# A minibinder against an Rrf2 family transcriptional regulator

The binder covers a patch of loops, flanked by helix and strand residues, on an Rrf2 family transcriptional regulator from Nitrospinota. This surface mixes exposed backbone with charged and nonpolar side chains, and the 82-residue minibinder faces it with its second and third helices.

Target sequence: MISQTSEYALRAVICLAQHPDELHTATKIAKLTKVPDPYLSKVLLMLAKHEVVTSKKGLHGGYGLAHSPDKITLWTIINAVDPIKHIKSCPLKLESHGTHLCRLHKRVNDSINMIAELFKTSTVAMILDQPTKSIPLCESKKE

Starting binder sequence: SRFLEGFKAILRAASGSDEYAELVRLSEGVLRNYNGDIKALYNRHSWAFKRIAKRIKDKNPALSAEIFSLLEELEQAYEAEQ

In silico complex, binder last:
Amino acid sequence: MISQTSEYALRAVICLAQHPDELHTATKIAKLTKVPDPYLSKVLLMLAKHEVVTSKKGLHGGYGLAHSPDKITLWTIINAVDPIKHIKSCPLKLESHGTHLCRLHKRVNDSINMIAELFKTSTVAMILDQPTKSIPLCESKKE
Amino acid sequence: SRFLEGFKAILRAASGSDEYAELVRLSEGVLRNYNGDIKALYNRHSWAFKRIAKRIKDKNPALSAEIFSLLEELEQAYEAEQ
Repeated sequence: MISQTSEYALRAVICLAQHPDELHTATKIAKLTKVPDPYLSKVLLMLAKHEVVTSKKGLHGGYGLAHSPDKITLWTIINAVDPIKHIKSCPLKLESHGTHLCRLHKRVNDSINMIAELFKTSTVAMILDQPTKSIPLCESKKE
Repeated sequence: SRFLEGFKAILRAASGSDEYAELVRLSEGVLRNYNGDIKALYNRHSWAFKRIAKRIKDKNPALSAEIFSLLEELEQAYEAEQ
């Protein structure tokens, strides 16, 4: 399962991708994404540090995407704020295992790799292009 | 700049029709925000215009082609700056 920090980062990036026509302040993004302001400010700083978003200071400043939505993977967003850890060698450091995982840790690591592959093959553009009645971050009105 | 003139032309072609309200809004955003930064223009805006150009290709192939032509020039300018 992904962390709360990763969830907030995904919401922020999707929000920016949906509204490319202007730069957005942290406060505006927080309102649109329903993320608490203090968390969102932290998330945006991490995303900017890893060049997922850019920021501009000043009266008309704010945040925007650093790359086109079709070039930003969900994997990139998640790893900018809370990197997923893989198991590459025996966590018990048993010498008989060397660099080989036992059956337990191999199964765990295979599962992590499957999740990682899903995120590496999912772009922001694909999320926005999916045909669905549930538009990302938007309330659907039924009238 | 030639990109501003291109986006102004798209804005004029899309104006007056509710069908193209998103294209109008995006074009106005470019005209409001562009300051000569090709990288920012490409990274923040090009994908949204490309998406619309694909969507309208059957109904308005001339406007679709105009958008694609402008985006191709933008991509070439972006690559030249890398």

All structures and effects on binding described here are computed, not measured. Each variant is made from, and compared with, the working design, meaning the best design up to that point.

## The Asp21 loop and the surface around Pro69

Problem: What does N33K, in the binder's second helix, do?

Solution: The calculation disfavors it. Binder Asn33 hydrogen-bonds to the backbone of target Asp21, whereas the lysine variant has no reliably predicted pose. A neutral amide may suit this backbone better than a flexible, charged amine.

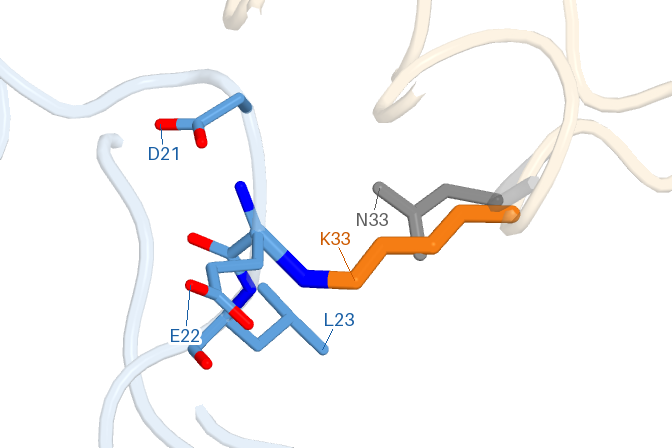
N33K is shown beside target Asp21, Glu22 and Leu23, with the old side chain gray, the new one orange and the target's residues blue. In every panel, a dashed line is a polar contact in that particular model; the description keeps to bonds found in a majority of the models.

Problem: How does W47R, in the third helix, fare?

Solution: This variant is far less likely to bind, by the model. Binder Trp47 lies against target Pro69, Asp70, Ala125, Leu128 and Asp129, and with arginine no convincing complex emerges. Despite the nearby acids, a positive charge apparently cannot replace the broad indole ring.

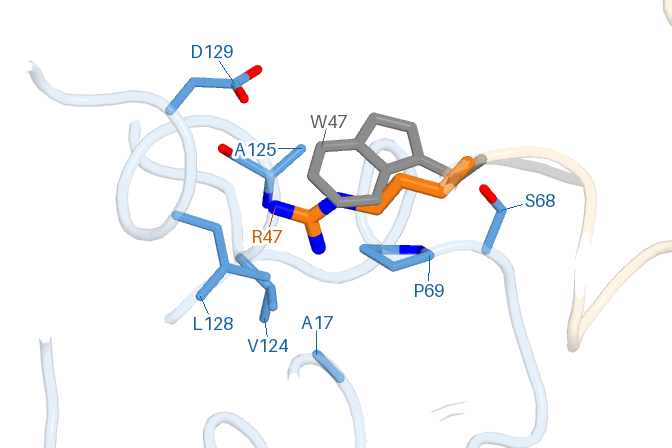
W47R is overlaid on the earlier design's pose, near target Pro69, Ala125, Leu128 and Asp129.

Problem: What follows from H45F, in the same helix?

Solution: It is predicted to boost binding and enters the working design. Binder His45 rests on target Asp21, while phenylalanine also reaches Pro20. Binder Arg44 gains a hydrogen bond to that proline's backbone, though binder Trp47 loses touch with target Asp129. A less polar ring plausibly sits better against proline.

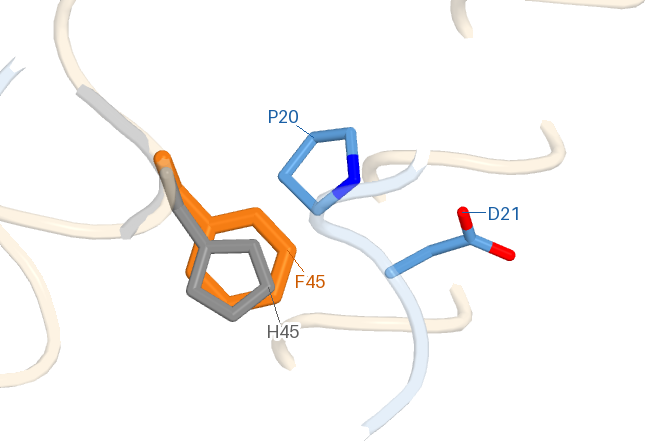
H45F appears with target Pro20 and Asp21.

Problem: What about R44M, one position earlier?

Solution: The variant is expected to be a much weaker binder. Binder Arg44 leans on target Leu23 as well as bonding to the Pro20 backbone. Methionine offers a long nonpolar chain but cannot donate that hydrogen bond, which may be why the binder's placement becomes uncertain.

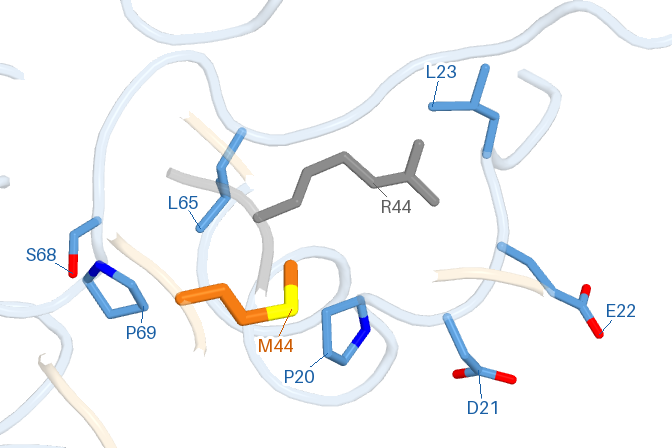
R44M is laid onto the earlier pose, beside target Pro20, Asp21 and Leu23.

## The Lys56 edge and the binder's outer surface

Problem: Does E75K, a charge reversal in the fourth helix, matter?

Solution: The change is predicted to diminish binding. Neither glutamate nor lysine at binder position 75 touches the target consistently, so the contacts do not explain this result.

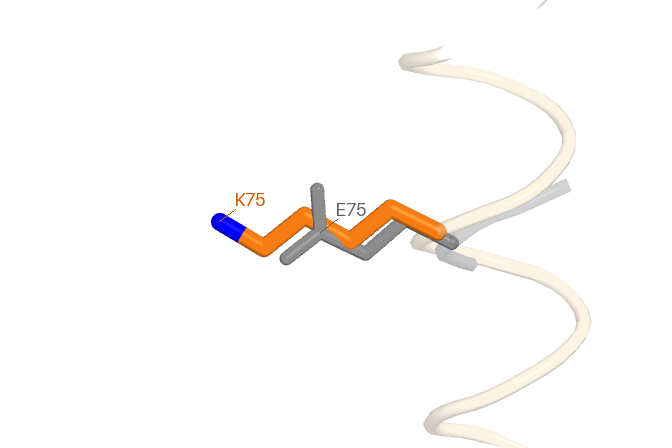
E75K is shown with no target residue close enough to draw.

Problem: What is the effect of A40E, in the third helix?

Solution: The calculation favors it, and the working design now carries H45F+A40E. Binder Ala40 has no lasting contact, but glutamate forms a salt bridge with Lys56 on a target strand. Binder Asn43 also gains a hydrogen bond to the backbone of target Ser68. The added reach and complementary charge probably account for the benefit.

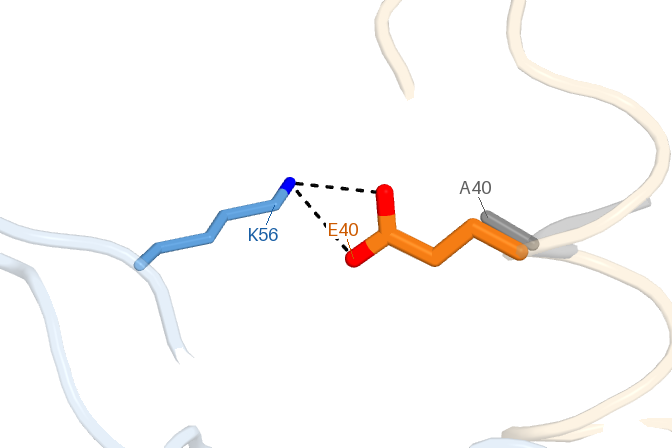
A40E is drawn with target Lys56.

## The third helix across the target's loops and strand

Problem: How does the design respond to W47N?

Solution: Predicted binding is greatly diminished. In the working design, Trp47 covers target Pro69, Asp70, Ala125 and Leu128; with asparagine, the model finds no dependable arrangement. Together with the arginine result, this suggests that the patch needs a large, mostly nonpolar surface.

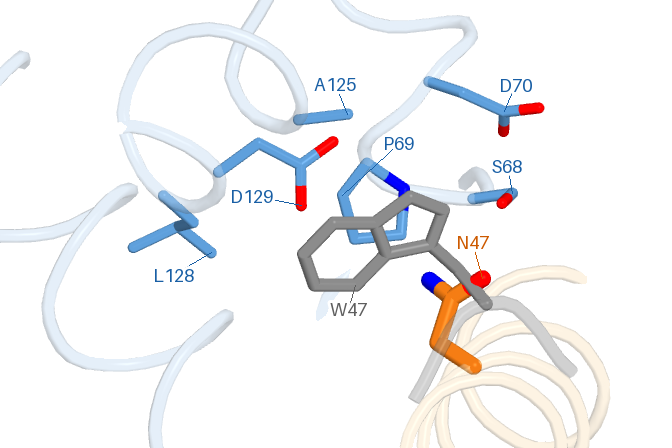
W47N is superimposed on the earlier pose, near target Pro69, Asp70, Ala125 and Leu128.

Problem: What happens when F45L exchanges a ring for a branched chain?

Solution: The model makes binding far less likely. Binder Phe45 lies against target Pro20 and Asp21, but the leucine variant cannot be placed with confidence. Hydrophobic character alone seems insufficient here.

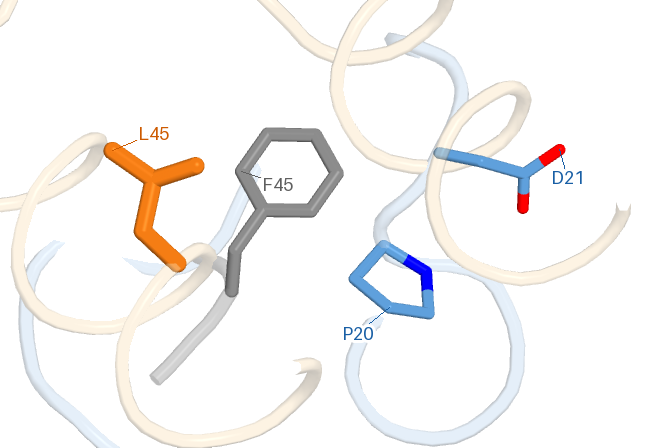
F45L is set on the earlier pose beside target Pro20 and Asp21.

Problem: And if F45K puts a positive charge there?

Solution: This is strongly disfavored by the calculation. Binder Lys45 still touches target Asp21 and hydrogen-bonds to its backbone, but gives up Pro20. Binder Asn33 loses its own bond to Asp21, and binder Asn43 now bonds to the target Ser68 backbone through its main chain instead of its side chain. New contacts, binder Leu26 on Asp21 and a salt bridge from binder Arg32 to target Glu22, evidently do not compensate. The missing ring may matter more.

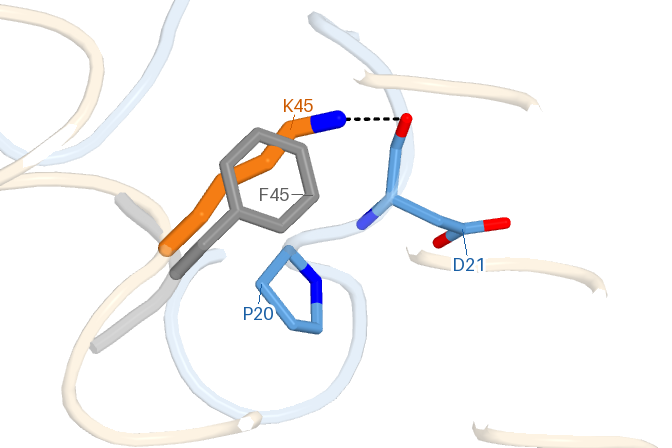
F45K is pictured with target Pro20 and Asp21.

Problem: How does isoleucine compare, in F45I?

Solution: A much weaker binder is expected, so Phe45 stays. With the ring that meets target Pro20 and Asp21 removed, no trustworthy pose is found. Histidine's smaller deficit, compared with leucine, lysine or isoleucine, suggests a preference for flat aromatic shape.

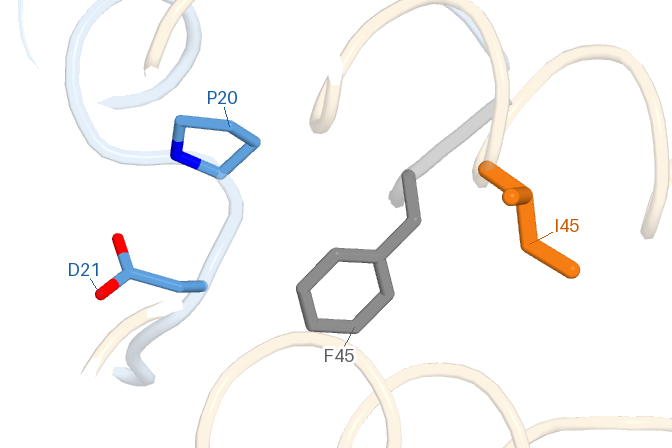
F45I is displayed alongside target Pro20 and Asp21.

Problem: What does a ring do next door, in R44Y?

Solution: It is predicted to diminish binding sharply. As with methionine, the complex becomes uncertain without binder Arg44 on target Leu23 and the Pro20 backbone. Tyrosine can donate a hydrogen bond, but its rigid ring probably cannot reproduce arginine's geometry.

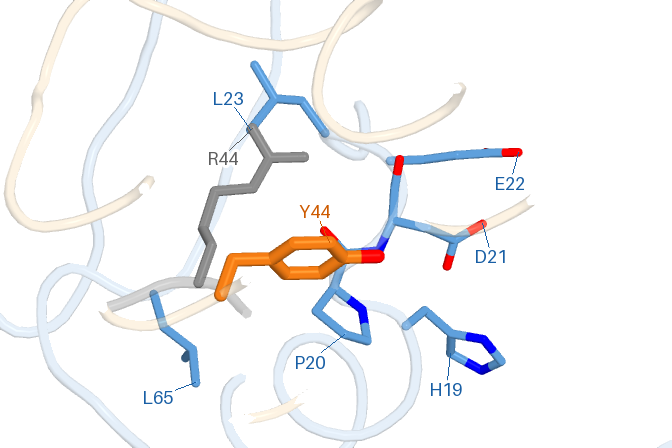
R44Y is overlaid on the earlier pose, among target residues including Pro20, Asp21 and Leu23.

Problem: What comes of E40F?

Solution: The calculation heavily disfavors this variant. Binder Glu40's salt bridge to target Lys56 disappears, and phenylalanine finds no stable partner. Binder Asn43 also switches from side chain to main chain in bonding to the target Ser68 backbone. Beyond the lost charge pair, an exposed hydrophobic ring may carry its own cost.

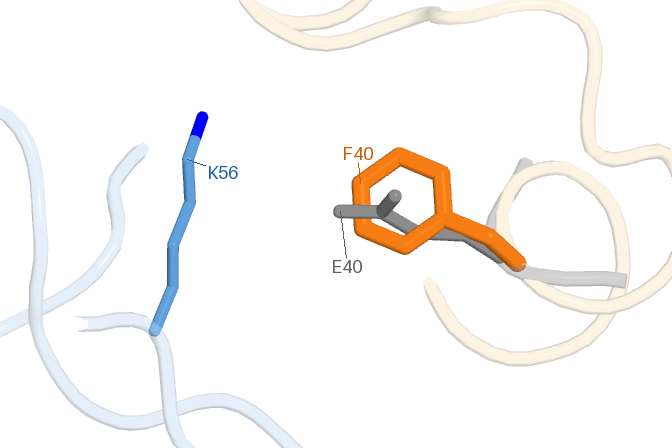
E40F is seen with target Lys56.

## The second helix along the Asp21 loop

Problem: How does R25K, which keeps the positive charge, perform?

Solution: By the model, it is much less likely to bind. Binder Arg25 both touches target Asp21 and forms a salt bridge with it, while the lysine variant lacks a well-defined pose. Arginine's flat guanidinium group may provide a fit that charge alone does not.

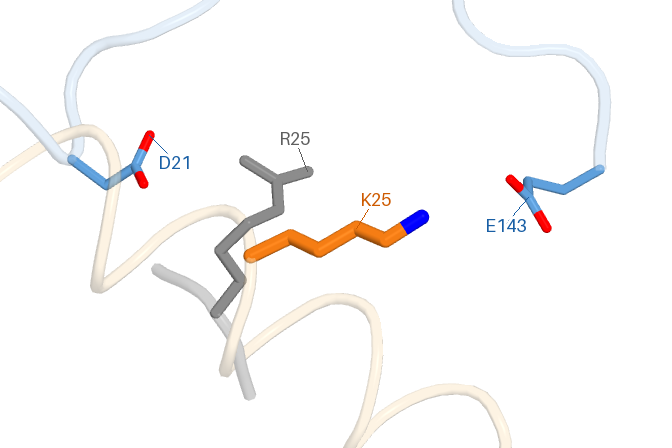
R25K is placed on the earlier pose with target Asp21 and Glu143.

Problem: What results when N33Q lengthens the side chain by one carbon?

Solution: The variant is expected to be a stronger binder, and the working design becomes H45F+A40E+N33Q. Binder Gln33 retains the hydrogen bond to the target Asp21 backbone, and binder Leu26 now contacts Asp21 too. The longer amide may let the helix settle more comfortably against the loop.

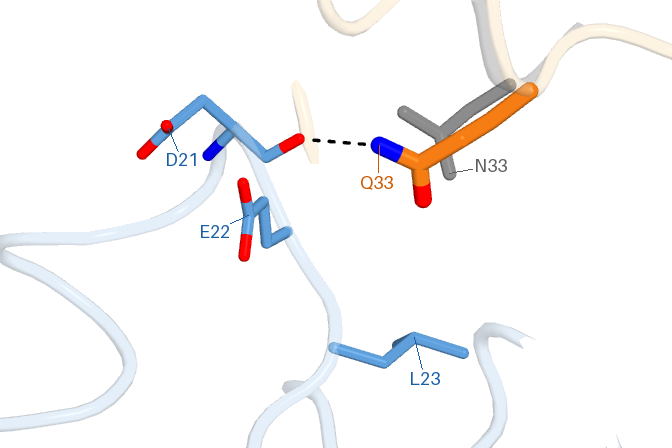
N33Q is shown near target Asp21, Glu22 and Leu23.

## Around Leu128 and the neighboring loops

Problem: What does R51W do, farther along the third helix?

Solution: Binding is predicted to diminish substantially. Binder Arg51 touches target Leu128, hydrogen-bonds to its backbone and forms a salt bridge with Asp129. Tryptophan makes only a hydrogen bond to Asp129. This acidic stretch of target helix appears to prefer a flexible, positively charged donor.

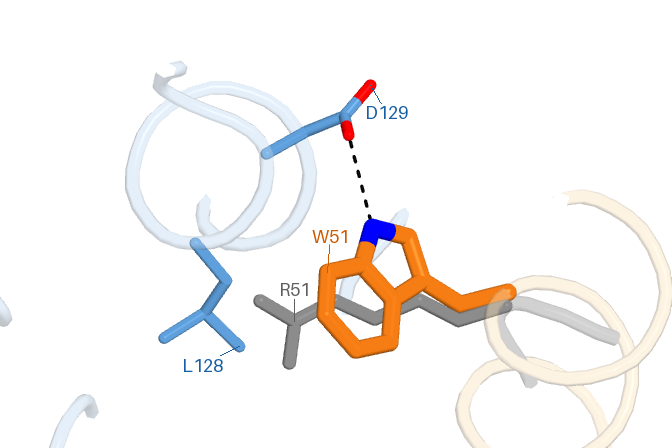
R51W appears beside target Leu128 and Asp129.

Problem: How does A48F, which adds bulk to the same helix, turn out?

Solution: It is favored by the calculation and joins the working design. Binder Ala48 only grazes target Pro20, whereas phenylalanine nestles against Ala17, Pro20, Pro69 and Leu128. Binder Phe45 largely loses its packing on target Pro20 and Asp21, but filling this nonpolar space seems to outweigh that loss.

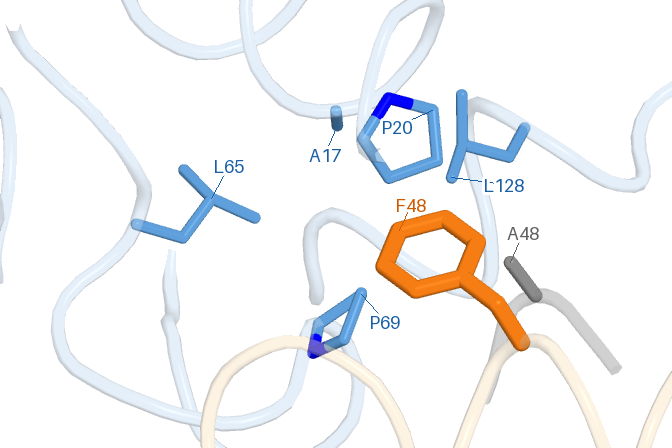
A48F is drawn among target Ala17, Pro20, Leu65, Pro69 and Leu128.

Problem: What is the result of Q33W, back in the second helix?

Solution: The model rates this variant far less likely to bind. Binder Trp33 keeps the hydrogen bond to the target Asp21 backbone and adds contact with target His60, while binder Leu26 slips off Asp21. The bulky ring may disturb the helix's fit, although these contacts do not readily explain so large a drop.

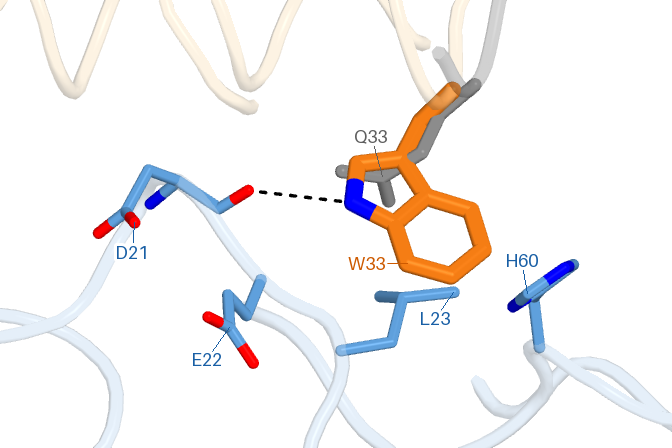
Q33W is pictured with target Asp21, Glu22, Leu23 and His60.

Problem: What difference does the added hydroxyl of F45Y make?

Solution: The variant is expected to be a weaker binder. Like Phe45 in the present working design, tyrosine merely brushes target Pro20 and Asp21. However, binder Gln33 loses its hydrogen bond to the Asp21 backbone, so the cost may be indirect.

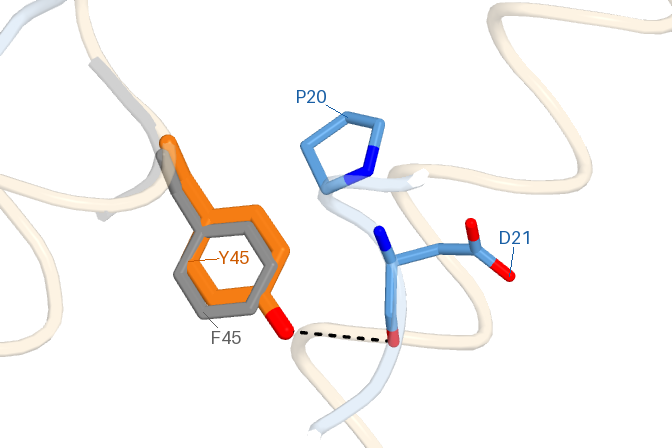
F45Y is displayed next to target Pro20 and Asp21.

Problem: How does N43L, in the third helix, affect the design?

Solution: The calculation strongly disfavors it. Binder Asn43 sits against target Ala66 and His67, bonding to the Ala66 backbone through its side chain and to the Ser68 backbone through its main chain. Leucine is similar in size but has no side-chain amide, which may explain why no reliable complex is predicted.

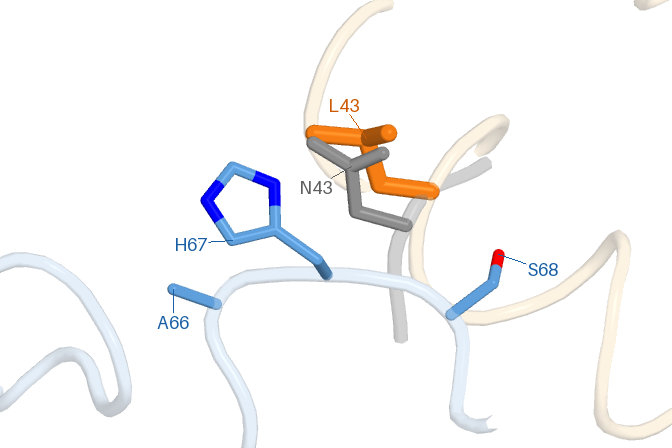
N43L is laid onto the earlier pose beside target Ala66, His67 and Ser68.

## The interface as a whole

The best design overall is N33Q+A40E+H45F+A48F. It is expected to be a much stronger binder than the starting design, and its interface is predicted with confidence.

Final binder sequence: SRFLEGFKAILRAASGSDEYAELVRLSEGVLRQYNGDIKELYNRFSWFFKRIAKRIKDKNPALSAEIFSLLEELEQAYEAEQ

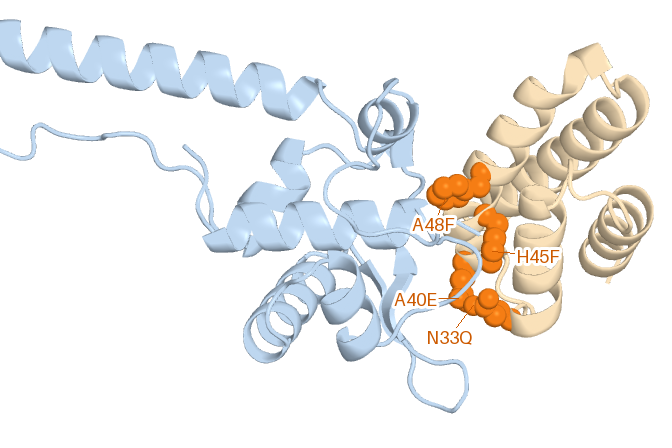
The whole final complex is shown with the target pale blue, the binder pale orange and the side chains that differ from the start as orange spheres.

The predictions favor large aromatic side chains at the center of the binder's third helix: Trp47 over target Pro69, Asp70, Ala125 and Leu128, and Phe48 against target Ala17, Pro20, Pro69 and Leu128. Phenylalanine is also the preferred residue among those tried at binder position 45, although it has little direct contact once Phe48 is present.

Around these rings, they favor side chains that hydrogen-bond to the target's backbone: binder Gln33 to Asp21, Asn43 to Ala66, Arg44 to Pro20 and Arg51 to Leu128. Complementary charges complete the modelled interface, with binder Glu40, Arg32 and Arg51 pairing with target Lys56, Glu22 and Asp129, respectively. Binder Arg25 and Leu26 lie against the target's Asp21 loop.

In the binder, the calculations argue against arginine or asparagine in place of Trp47, non-aromatic residues or tyrosine at position 45, and lysine or tryptophan at position 33. They also disfavor trading the polar groups at positions 40, 43, 44 and 51 for hydrophobic or aromatic ones. Even lysine for Arg25, or a charge reversal away from the interface at Glu75, is predicted to diminish binding.